Designing an antibody Fv against a cupin domain-containing protein

The target is a cupin domain-containing protein from a Spirochaetaceae bacterium.

Target sequence: MKSNEIPSFFTVHDLHSETLENGVQRGIFNAPGFQFLEYRFAPGAIFPVHSHEANEQMGLVLEGSIEMTIGDESRELSPGDYYYIPRGVPHGVKTLDKPVRVLDLFSPPREDLKR

Starting Fv sequence: VH: EVQLQQSGPELVKPGASVKMSCKASGYTFTGFLMHWVKQKPGQGLEWIGYIKPKNGDTKYNEKFKGKATLTSDKSSSTAYMELSSLTSEDSAVYYCARRAGEAYWGQGTLVTVSA VL: DIVMTQSPATLSVTPGDRVSLSCRASQSVGMALHWYRQKSHESPRLLIKYATTLESGIPSRFSGSGSGSDFTLSINSVEPEDVGVYYCQNVSNLTGTFGSGTKLEIK

The two are predicted to dock like this:
């Protein structure tokens, strides 16, 4: 509801929420120095390899399990596991047999997601 | 200590196939992509492709699709490359390499295709 | 396909010289570029990852710069052990296409 002010208190359900073409749901929170996204994936979803040249990224698995590939490293991650992606490093995600929730943090905010 | 130990040299006839190995030790084999690289005598490096040992996913340089087949065996921590329909253009040293974290290269496998 | 073009093909230098090796991509690869040195009869060795990050154990006289489509490997003061062929590699989208190489020789 606030157009130019960042709320001190909020819930995930109040984040900007959108559905991507691959059926992935994305909530968006923007602050001046950082941005976080909450993703929800169906089982067996693939988020193709990509990179962010202007942003470093951290993430946290909240629910389910993912196969995360960062650069040439690959790991299966479970709830409570973190990952960090430096600027420009290619990465991709595959979900396994359960629905997935992931929190991603970007700094600085991605310009394409300031909304 | 990370090591990539490749199989010994191969002398083969045109039209045959050859399968070489790359045994990894000193790290978690399934946690990293394994790349393969060709180098003809006195020439530069050509990227062939990679395999993801965790699940068998591959990516190939278009030039090598149909020529090279990448596989791996998690239980023996070994990656394999098979070259088919050999010609003199396939005579080269072939390297396996781990590119992420610290980089490590195998010692190379010399393939000589001789009538 | 992204073509990686390296220049010069050969560079002859005196120990102590500052040198720069060029790598150009036919399309932007962002920061996804690695640099290697290969000495005669050896496997290649990674020097610089993601355009600017020095690999562990590589001397600080090596540095990388650039992004997008134009990249430079610099050696601040060349030493005799730096003789070899230097390759850039496009690693965008987890690919591995190499440039043609620059041979560094000592006069």
């Amino acid at each position: 509801m606030k157009s130019n002010e960042i709320p001190s208190f909020f819930t995930v359900h109040d984040l900007h929420s959108e559905t991507l073409e691959n059926g992935v749901q994305r909530g968006i929170f923007n602050a001046p120095g950082f941005q976080f996204l909450e993703y929800r994936f169906a089982p067996g979803a693939i988020f193709p390899v990509h990179s962010h040249e202007a942003n470093e990224q951290m993430g946290l698995v909240l629910e389910g399990s993912i196969e995360m590939t960062i650069g040439d490293e690959s790991r299966e991650l479970s709830p409570g596991d973190y990952y960090y992606i430096p600027r420009g490093v290619p990465h991709g995600v595959k979900t396994l047999d359960k629905p997935v929730r992931v929190l991603d943090l970007f700094s600085p905010p991605r310009e394409d997601l300031k909304r | 200590e990370v090591q990539l130990q490749q199989s010994g040299p191969e002398l083969v006839k045109p039209g045959a196939s050859v399968k070489m190995s790359c045994k990894a030790s000193g790290y978690t084999f399934t946690g990293f992509l394994m790349h393969w690289v060709k180098q003809k005598p006195g020439q530069g490096l050509e990227w062939i492709g990679y395999i993801k040992p965790k699940n068998g996913d591959t990516k190939y340089n278009e030039k090598f699709k149909g020529k090279a087949t990448l596989t791996s065996d998690k239980s023996s921590s070994t990656a394999y490359m098979e070259l088919s329909s050999l010609t003199s253009e396939d005579s080269a040293v072939y390297y396996c390499a781990r590119r992420a974290g610290e980089a490590y290269w195998g010692q190379g496998t010399l393939v000589t295709v001789s009538a | 396909d992204i073509v990686m073009t390296q220049s010069p093909a050969t560079l002859s230098v005196t120990p102590g010289d500052r040198v720069s090796l060029s790598c150009r991509a036919s399309q932007s690869v962002g920061m996804a570029l690695h640099w290697y040195r290969q000495k005669s009869h050896e496997s290649p060795r990674l020097l610089i990852k993601y355009a600017t990050t020095l690999e562990s154990g590589i001397p600080s006289r090596f540095s990388g710069s650039g992004s997008g489509s134009d990249f430079t490997l610099s050696i601040n003061s060349v030493e005799p052990e730096d003789v070899g062929v230097y390759y850039c590699q496009n690693v965008s989208n987890l690919t591995g296409t190499f440039g043609s190489g620059t041979k560094l020789e000592i006069k």

All structures and binding outcomes here are computed predictions, not measurements.

Trial 1 is H:K52R + L:Y50I. (H: and L: mark the binder's heavy and light chains, each numbered sequentially; residues without a prefix are the target's.) In CDR-H2, H:Lys52 forms a salt bridge with Glu67 and a hydrogen bond to Thr69, while L:Tyr50 in CDR-L2 rests against Val89 and Pro90. The pair yields a binder predicted to grip the target less firmly than the starting design, which stays in place. The arginine bonds to Ser74 instead, the isoleucine lies against Pro86 and Val89, and neighbouring contacts rearrange in both chains. The longer arginine may fit poorly, but either change could be responsible.

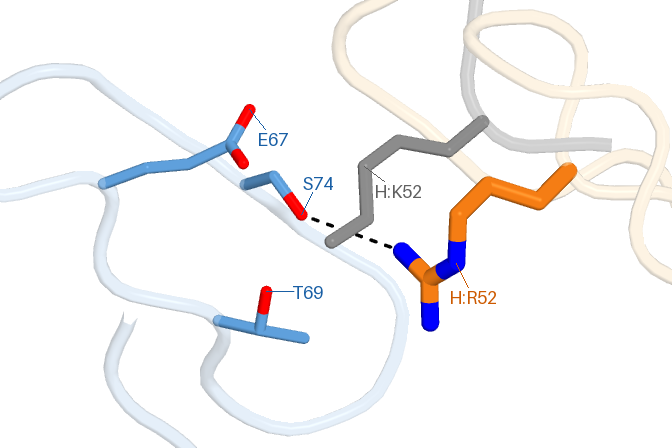
H:K52R near Glu67, Thr69 and Ser74, with the old side chain gray, the new one orange and target residues blue. Here and below, any dashes link polar atoms that lie close in one sampled model; the discussion ignores those that don't recur across predictions.

Trial 2 is H:A100D, in CDR-H3, where the alanine sits against Asp72. In a word, the prediction is worse, and by a wide margin. The binder can no longer be placed reliably on the target. A likely reason is repulsion between the new carboxylate and that of Asp72.

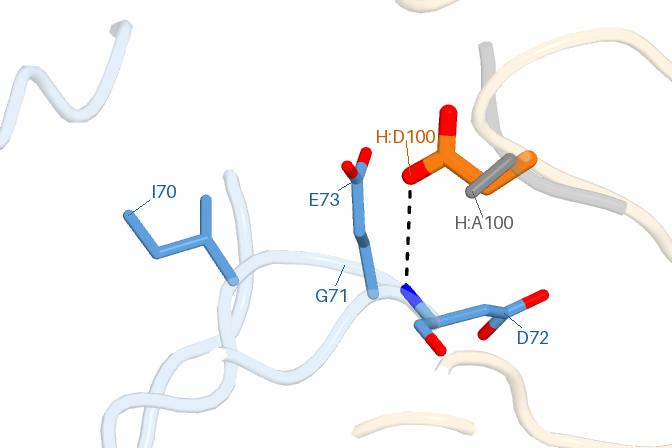
H:A100D beside Ile70, Gly71, Asp72 and Glu73.

Trial 3 is H:L33R + L:Y50V. H:Leu33, in CDR-H1, presses against Asp72 and shares a backbone hydrogen bond with it; L:Tyr50 covers Val89 and Pro90. For this variant, predicted affinity declines sharply. No trustworthy complex emerges, so there are no new contacts to read. Arginine near an aspartate looks attractive on paper, but it may crowd a snug site, and the loss of the tyrosine ring could also contribute.

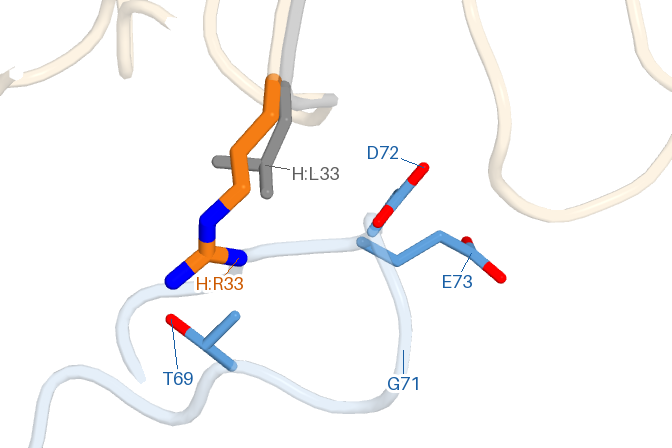
H:L33R laid onto the earlier design's pose, near Thr69, Gly71, Asp72 and Glu73.

Trial 4 is L:A32K, at a CDR-L1 alanine that only grazes Gly88. Our model suggests that this change greatly hinders recognition of the target. The binding arrangement becomes uncertain. Light contact need not mean spare room, and a long, charged side chain probably cannot fit against this target loop.

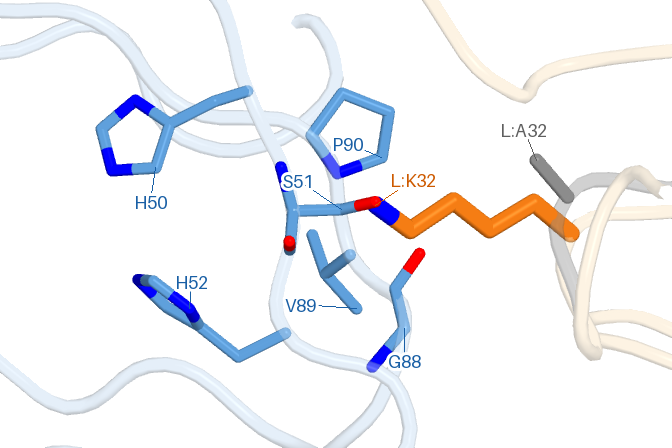
L:A32K overlaid on the earlier pose, with His50, Ser51, His52, Gly88, Val89 and Pro90.

Trial 5 is H:N55S + L:N93K. H:Asn55 in CDR-H2 hydrogen-bonds to Glu67, and L:Asn93 in CDR-L3 brushes Val49 and Pro90. Grafting the pair onto the best design so far improves its predicted grip, and both changes are carried forward. The serine only skims Glu67 and Lys94, and the lysine touches Val49 and Pro90 as lightly as its predecessor. These contacts do not explain the gain, and neither change can be credited alone.

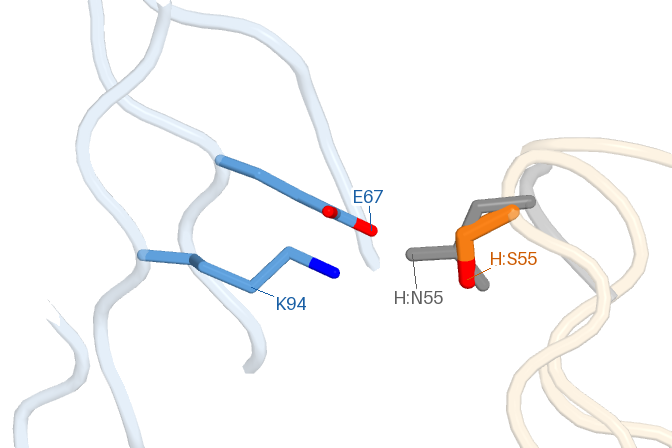
H:N55S near Glu67 and Lys94.

Trial 6 is H:R99H. This CDR-H3 arginine lies against Asp72 and forms a salt bridge with it. The change yields a binder expected to grip far less firmly than the best design so far. The model finds no dependable placement for it. Histidine is shorter and mostly uncharged at neutral pH, so it probably cannot replace arginine as the aspartate's partner.

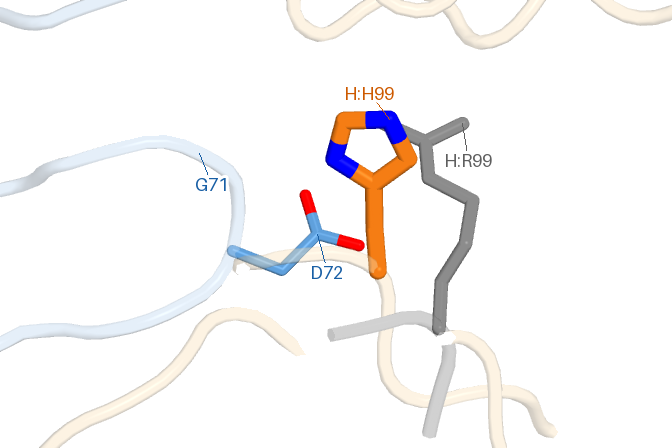
H:R99H placed on the earlier pose, beside Gly71 and Asp72.

Trial 7 is H:K54F, at a CDR-H2 lysine that makes a salt bridge with Glu76. Summed up in a word, the predicted result is better, and the change is kept. The phenylalanine lies against both Glu67 and Glu76. Glutamate has a nonpolar stem beneath its charge, and covering those stems may be worth more than a salt bridge that competes with water.

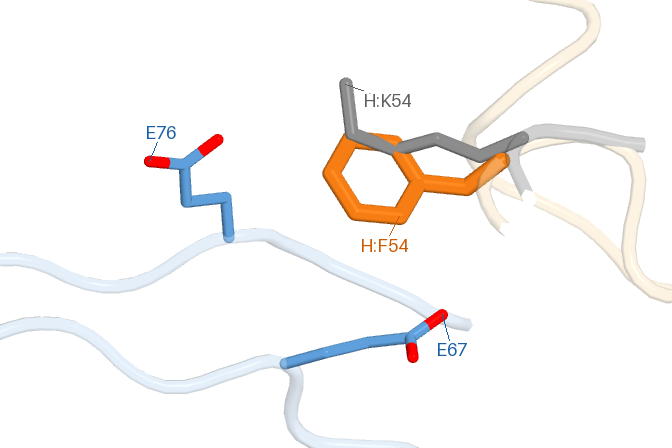
H:K54F with Glu67 and Glu76.

Trial 8 is H:F32M + H:R99Y. H:Phe32 in CDR-H1 leans on Glu73, and H:Arg99 pairs with Asp72. For this variant, modelled affinity falls steeply. Methionine still touches Glu73 and tyrosine still touches Asp72, but the salt bridge is gone. The methionine may share the blame, yet this result and trial 6 both point to a need for positive charge beside Asp72.

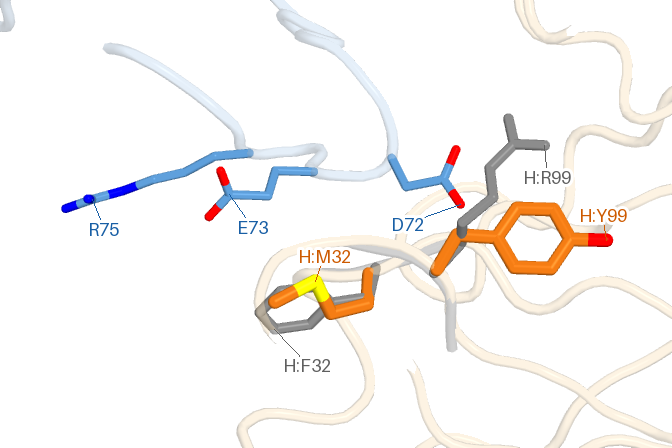
H:F32M + H:R99Y near Asp72, Glu73 and Arg75.

Trial 9 is L:Y50I on its own, replacing the ring that rests on Val89 and Pro90. Our model suggests that it hinders recognition of the target. Isoleucine keeps Val89 but loses Pro90, and H:His35 in CDR-H1 no longer nestles against Asp72. Aromatic rings stack well on proline, which may be why a shorter, branched side chain is a poor substitute.

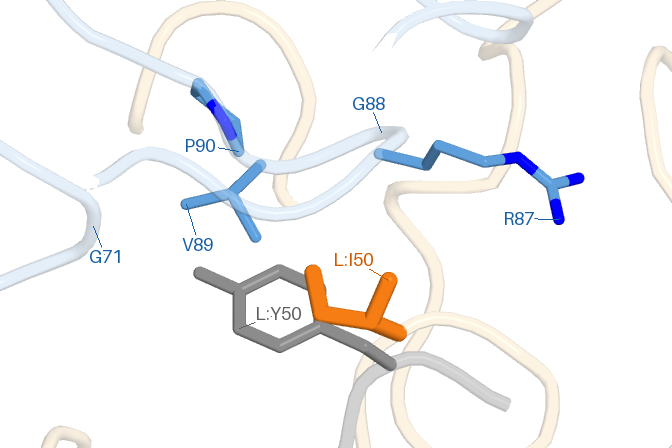
L:Y50I beside Gly71, Arg87, Gly88, Val89 and Pro90.

Trial 10 is H:D57S. This CDR-H2 aspartate forms a salt bridge with Lys94 but also sits near the like charge of Glu67. Adding the change to the best design so far loosens its predicted grip. Serine makes no lasting contact with the target. A negative charge near Lys94 seems to be worth more than relief from the repulsion of Glu67.

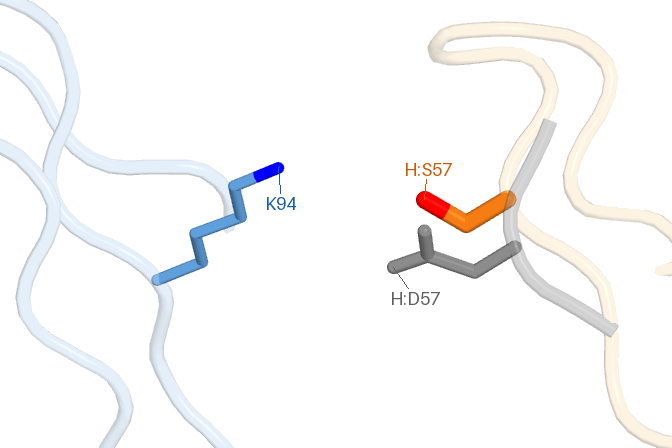
H:D57S near Lys94.

Trial 11 is L:A32Q + L:Y50N. The alanine just reaches Gly88, and the tyrosine covers Val89 and Pro90 in the same target loop. Together the changes yield a binder predicted to hold the target much less firmly than the best design so far. Its position on the target is unresolved. The effects cannot be separated, but enlarging the alanine and removing the ring echo trials 4 and 9.

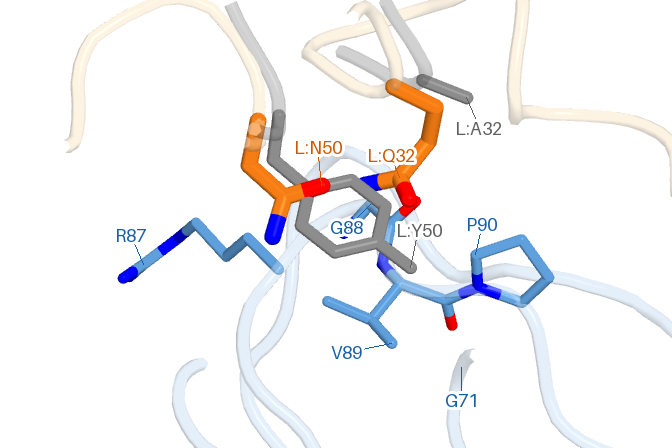
L:A32Q + L:Y50N superimposed on the earlier pose, near Gly71, Arg87, Gly88, Val89 and Pro90.

Trial 12 is H:K52N. In the best design so far, this lysine hydrogen-bonds to Thr69. The one-word verdict from the model is worse, and the drop is large. Asparagine bonds to Glu67 instead, and H:Phe54 loses touch with Glu76. Since arginine also gives up Thr69 in trial 1, lysine's particular reach may matter along with its charge.

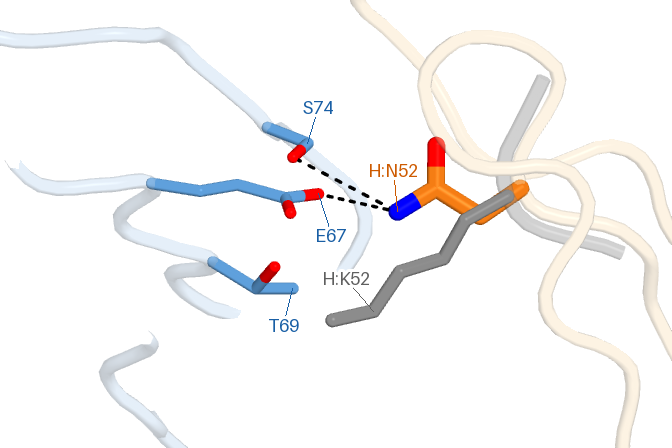
H:K52N with Glu67, Thr69 and Ser74.

Trial 13 is H:D57L, again at the aspartate that pairs with Lys94 close to Glu67. For this variant, computed affinity declines. Leucine makes only glancing contact with those residues. It is about the size of aspartate, so, as with serine, the missing charge is the likelier cause.

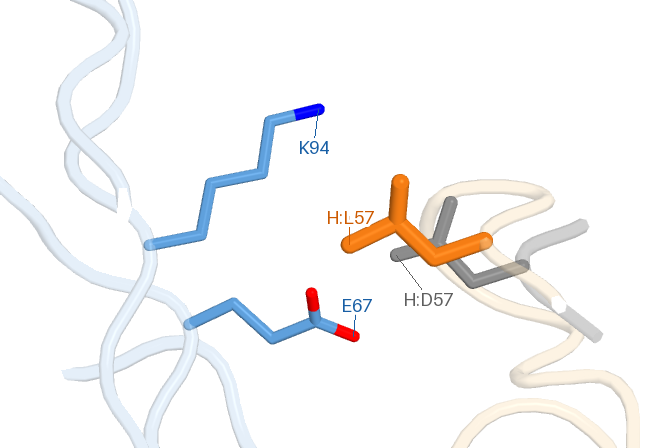
H:D57L near Glu67 and Lys94.

Trial 14 is L:L94W, at a CDR-L3 leucine that contacts Val49, Gly71 and Pro90. Our model suggests that this change enhances recognition of the target, and it is carried forward. Tryptophan keeps those contacts, extends to Thr69, His91 and Gly92, and hydrogen-bonds to the backbone of Gly71 and Pro90. Next door, L:Lys93 settles against Val49, although H:His35 loses its packing against Asp72. The broad indole probably fills a surface that leucine covers only in part, while offering a polar group that leucine's side chain lacks.

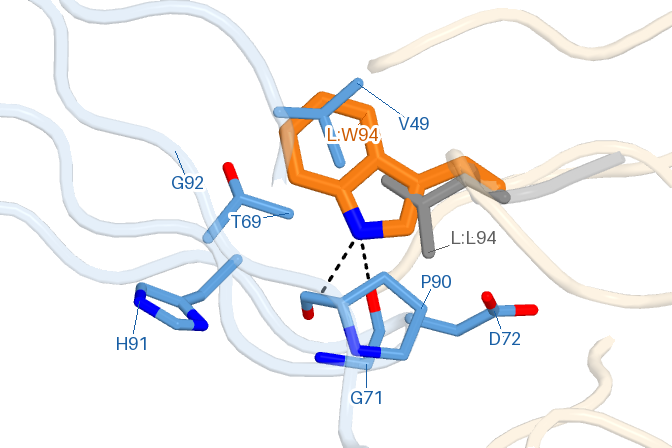
L:L94W among Val49, Thr69, Gly71, Pro90, His91 and Gly92.

Trial 15 is L:K93D, which reverses the charge of the residue resting on Val49. Grafting it onto the best design so far leaves the predicted grip about the same, and the lysine stays. Aspartate also rests on Val49. With a nonpolar partner, the sign of the charge appears to matter little.

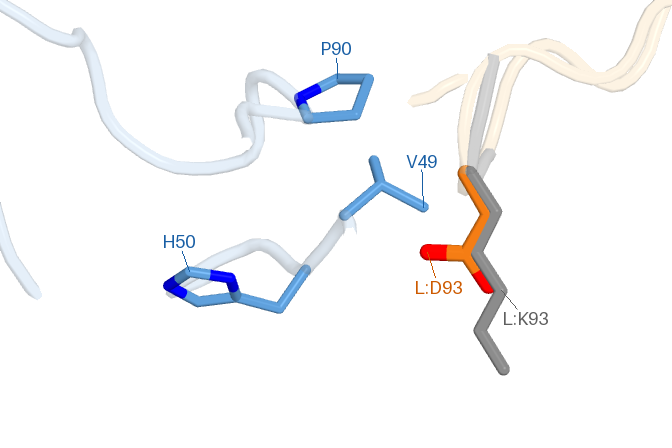
L:K93D beside Val49, His50 and Pro90.

Trial 16 is L:W94Q. The tryptophan spans Val49, Thr69, Gly71 and Pro90 through Gly92, with hydrogen bonds to the target backbone. The change yields a binder expected to grip less firmly than the best design so far. Glutamine retains only the Val49 contact and the bond to Gly71. H:Lys52 also loses its salt bridge with Glu67, which is present in the tryptophan design. Hydrogen bonding alone seems unable to replace the ring's broad coverage.

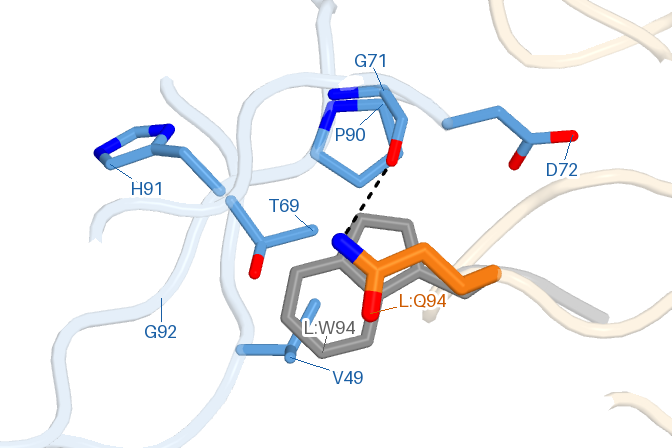
L:W94Q with Val49, Thr69, Gly71, Pro90, His91 and Gly92.

Trial 17 is L:W94I, at the same tryptophan that covers this patch and bonds to Gly71 and Pro90. Put in a word, the prediction is worse. Isoleucine touches only Val49 and Pro90 and makes no hydrogen bond. H:Ser55 gains a bond to Glu67, but H:Lys52 loses its salt bridge there and L:Lys93 slips off Val49. Taken with leucine and glutamine, this suggests that the site rewards a large flat surface and hydrogen bonding together.

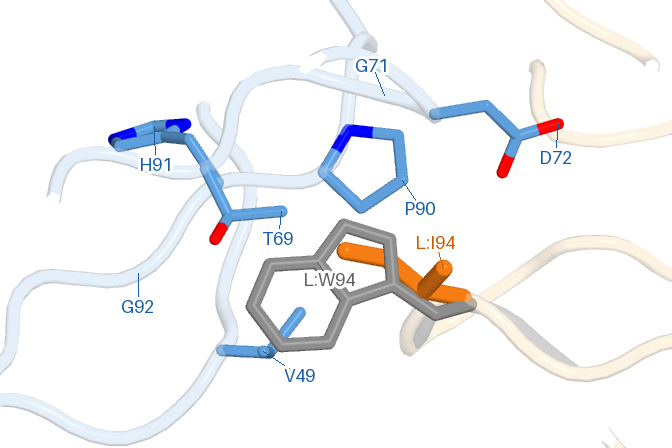
L:W94I near Val49, Thr69, Gly71, Pro90, His91 and Gly92.

Trial 18 is H:D57E, which lengthens the acidic side chain that pairs with Lys94 near Glu67. For this variant, predicted affinity holds about steady, and the aspartate stays. Glutamate has no persistent target contact, H:Lys52 loses its salt bridge with Glu67, and H:Ala100 gains contact with Glu73. Because serine and leucine fare worse here and glutamate does not, negative charge in this area may matter more than a fixed salt bridge to Lys94.

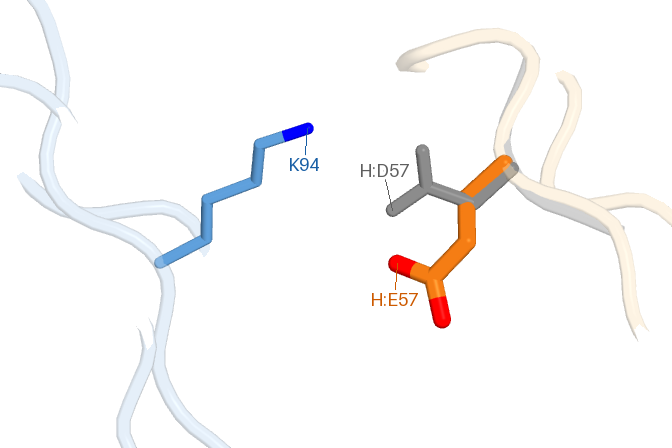
H:D57E near Lys94.

The best design overall is the one from trial 14, carrying H:K54F + H:N55S + L:N93K + L:L94W. It is predicted to bind far better than the starting design, and its interface is modelled with confidence.

Final Fv sequence: VH: EVQLQQSGPELVKPGASVKMSCKASGYTFTGFLMHWVKQKPGQGLEWIGYIKPFSGDTKYNEKFKGKATLTSDKSSSTAYMELSSLTSEDSAVYYCARRAGEAYWGQGTLVTVSA VL: DIVMTQSPATLSVTPGDRVSLSCRASQSVGMALHWYRQKSHESPRLLIKYATTLESGIPSRFSGSGSGSDFTLSINSVEPEDVGVYYCQNVSKWTGTFGSGTKLEIK

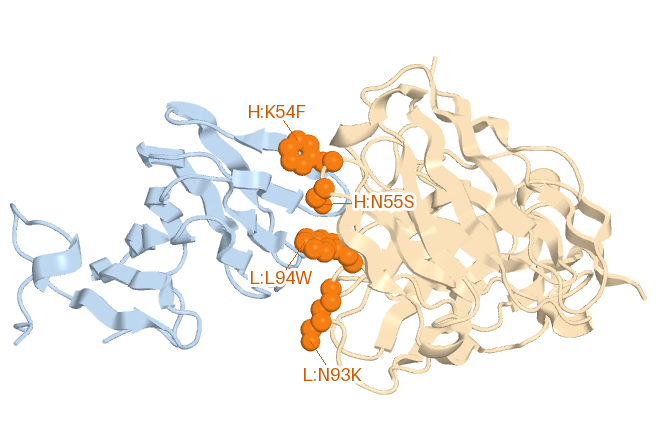
The whole final complex, with the target pale blue, the binder pale orange and the side chains that differ from the start as orange spheres.

The predictions favor a binder built around Asp72, in a target loop. H:Arg99 supplies the countercharge, H:His35 a hydrogen bond, and H:Leu33 and H:Ala100 close nonpolar packing. Alongside, H:Phe32 rests on Glu73 and the backbone of H:Gly31 bonds to Ser74 and Arg75. On the neighbouring strands, the favored residues are lysine at H:52 to reach Thr69, phenylalanine at H:54 to lie across Glu67 and Glu76, and either acidic residue at H:57, near Lys94.

In the light chain, the predictions favor aromatic rings around Pro90: L:Tyr50 against it and Val89, and L:Trp94 over the wider patch, where it also bonds to the target backbone. L:32 appears best kept small, while L:93 accepts either charge.

The changes to avoid, by these predictions, are removing the arginine that pairs with Asp72, placing an acid beside that aspartate, replacing H:Lys52, putting a long side chain at L:32, neutralizing H:57, and trading either light-chain ring for something smaller.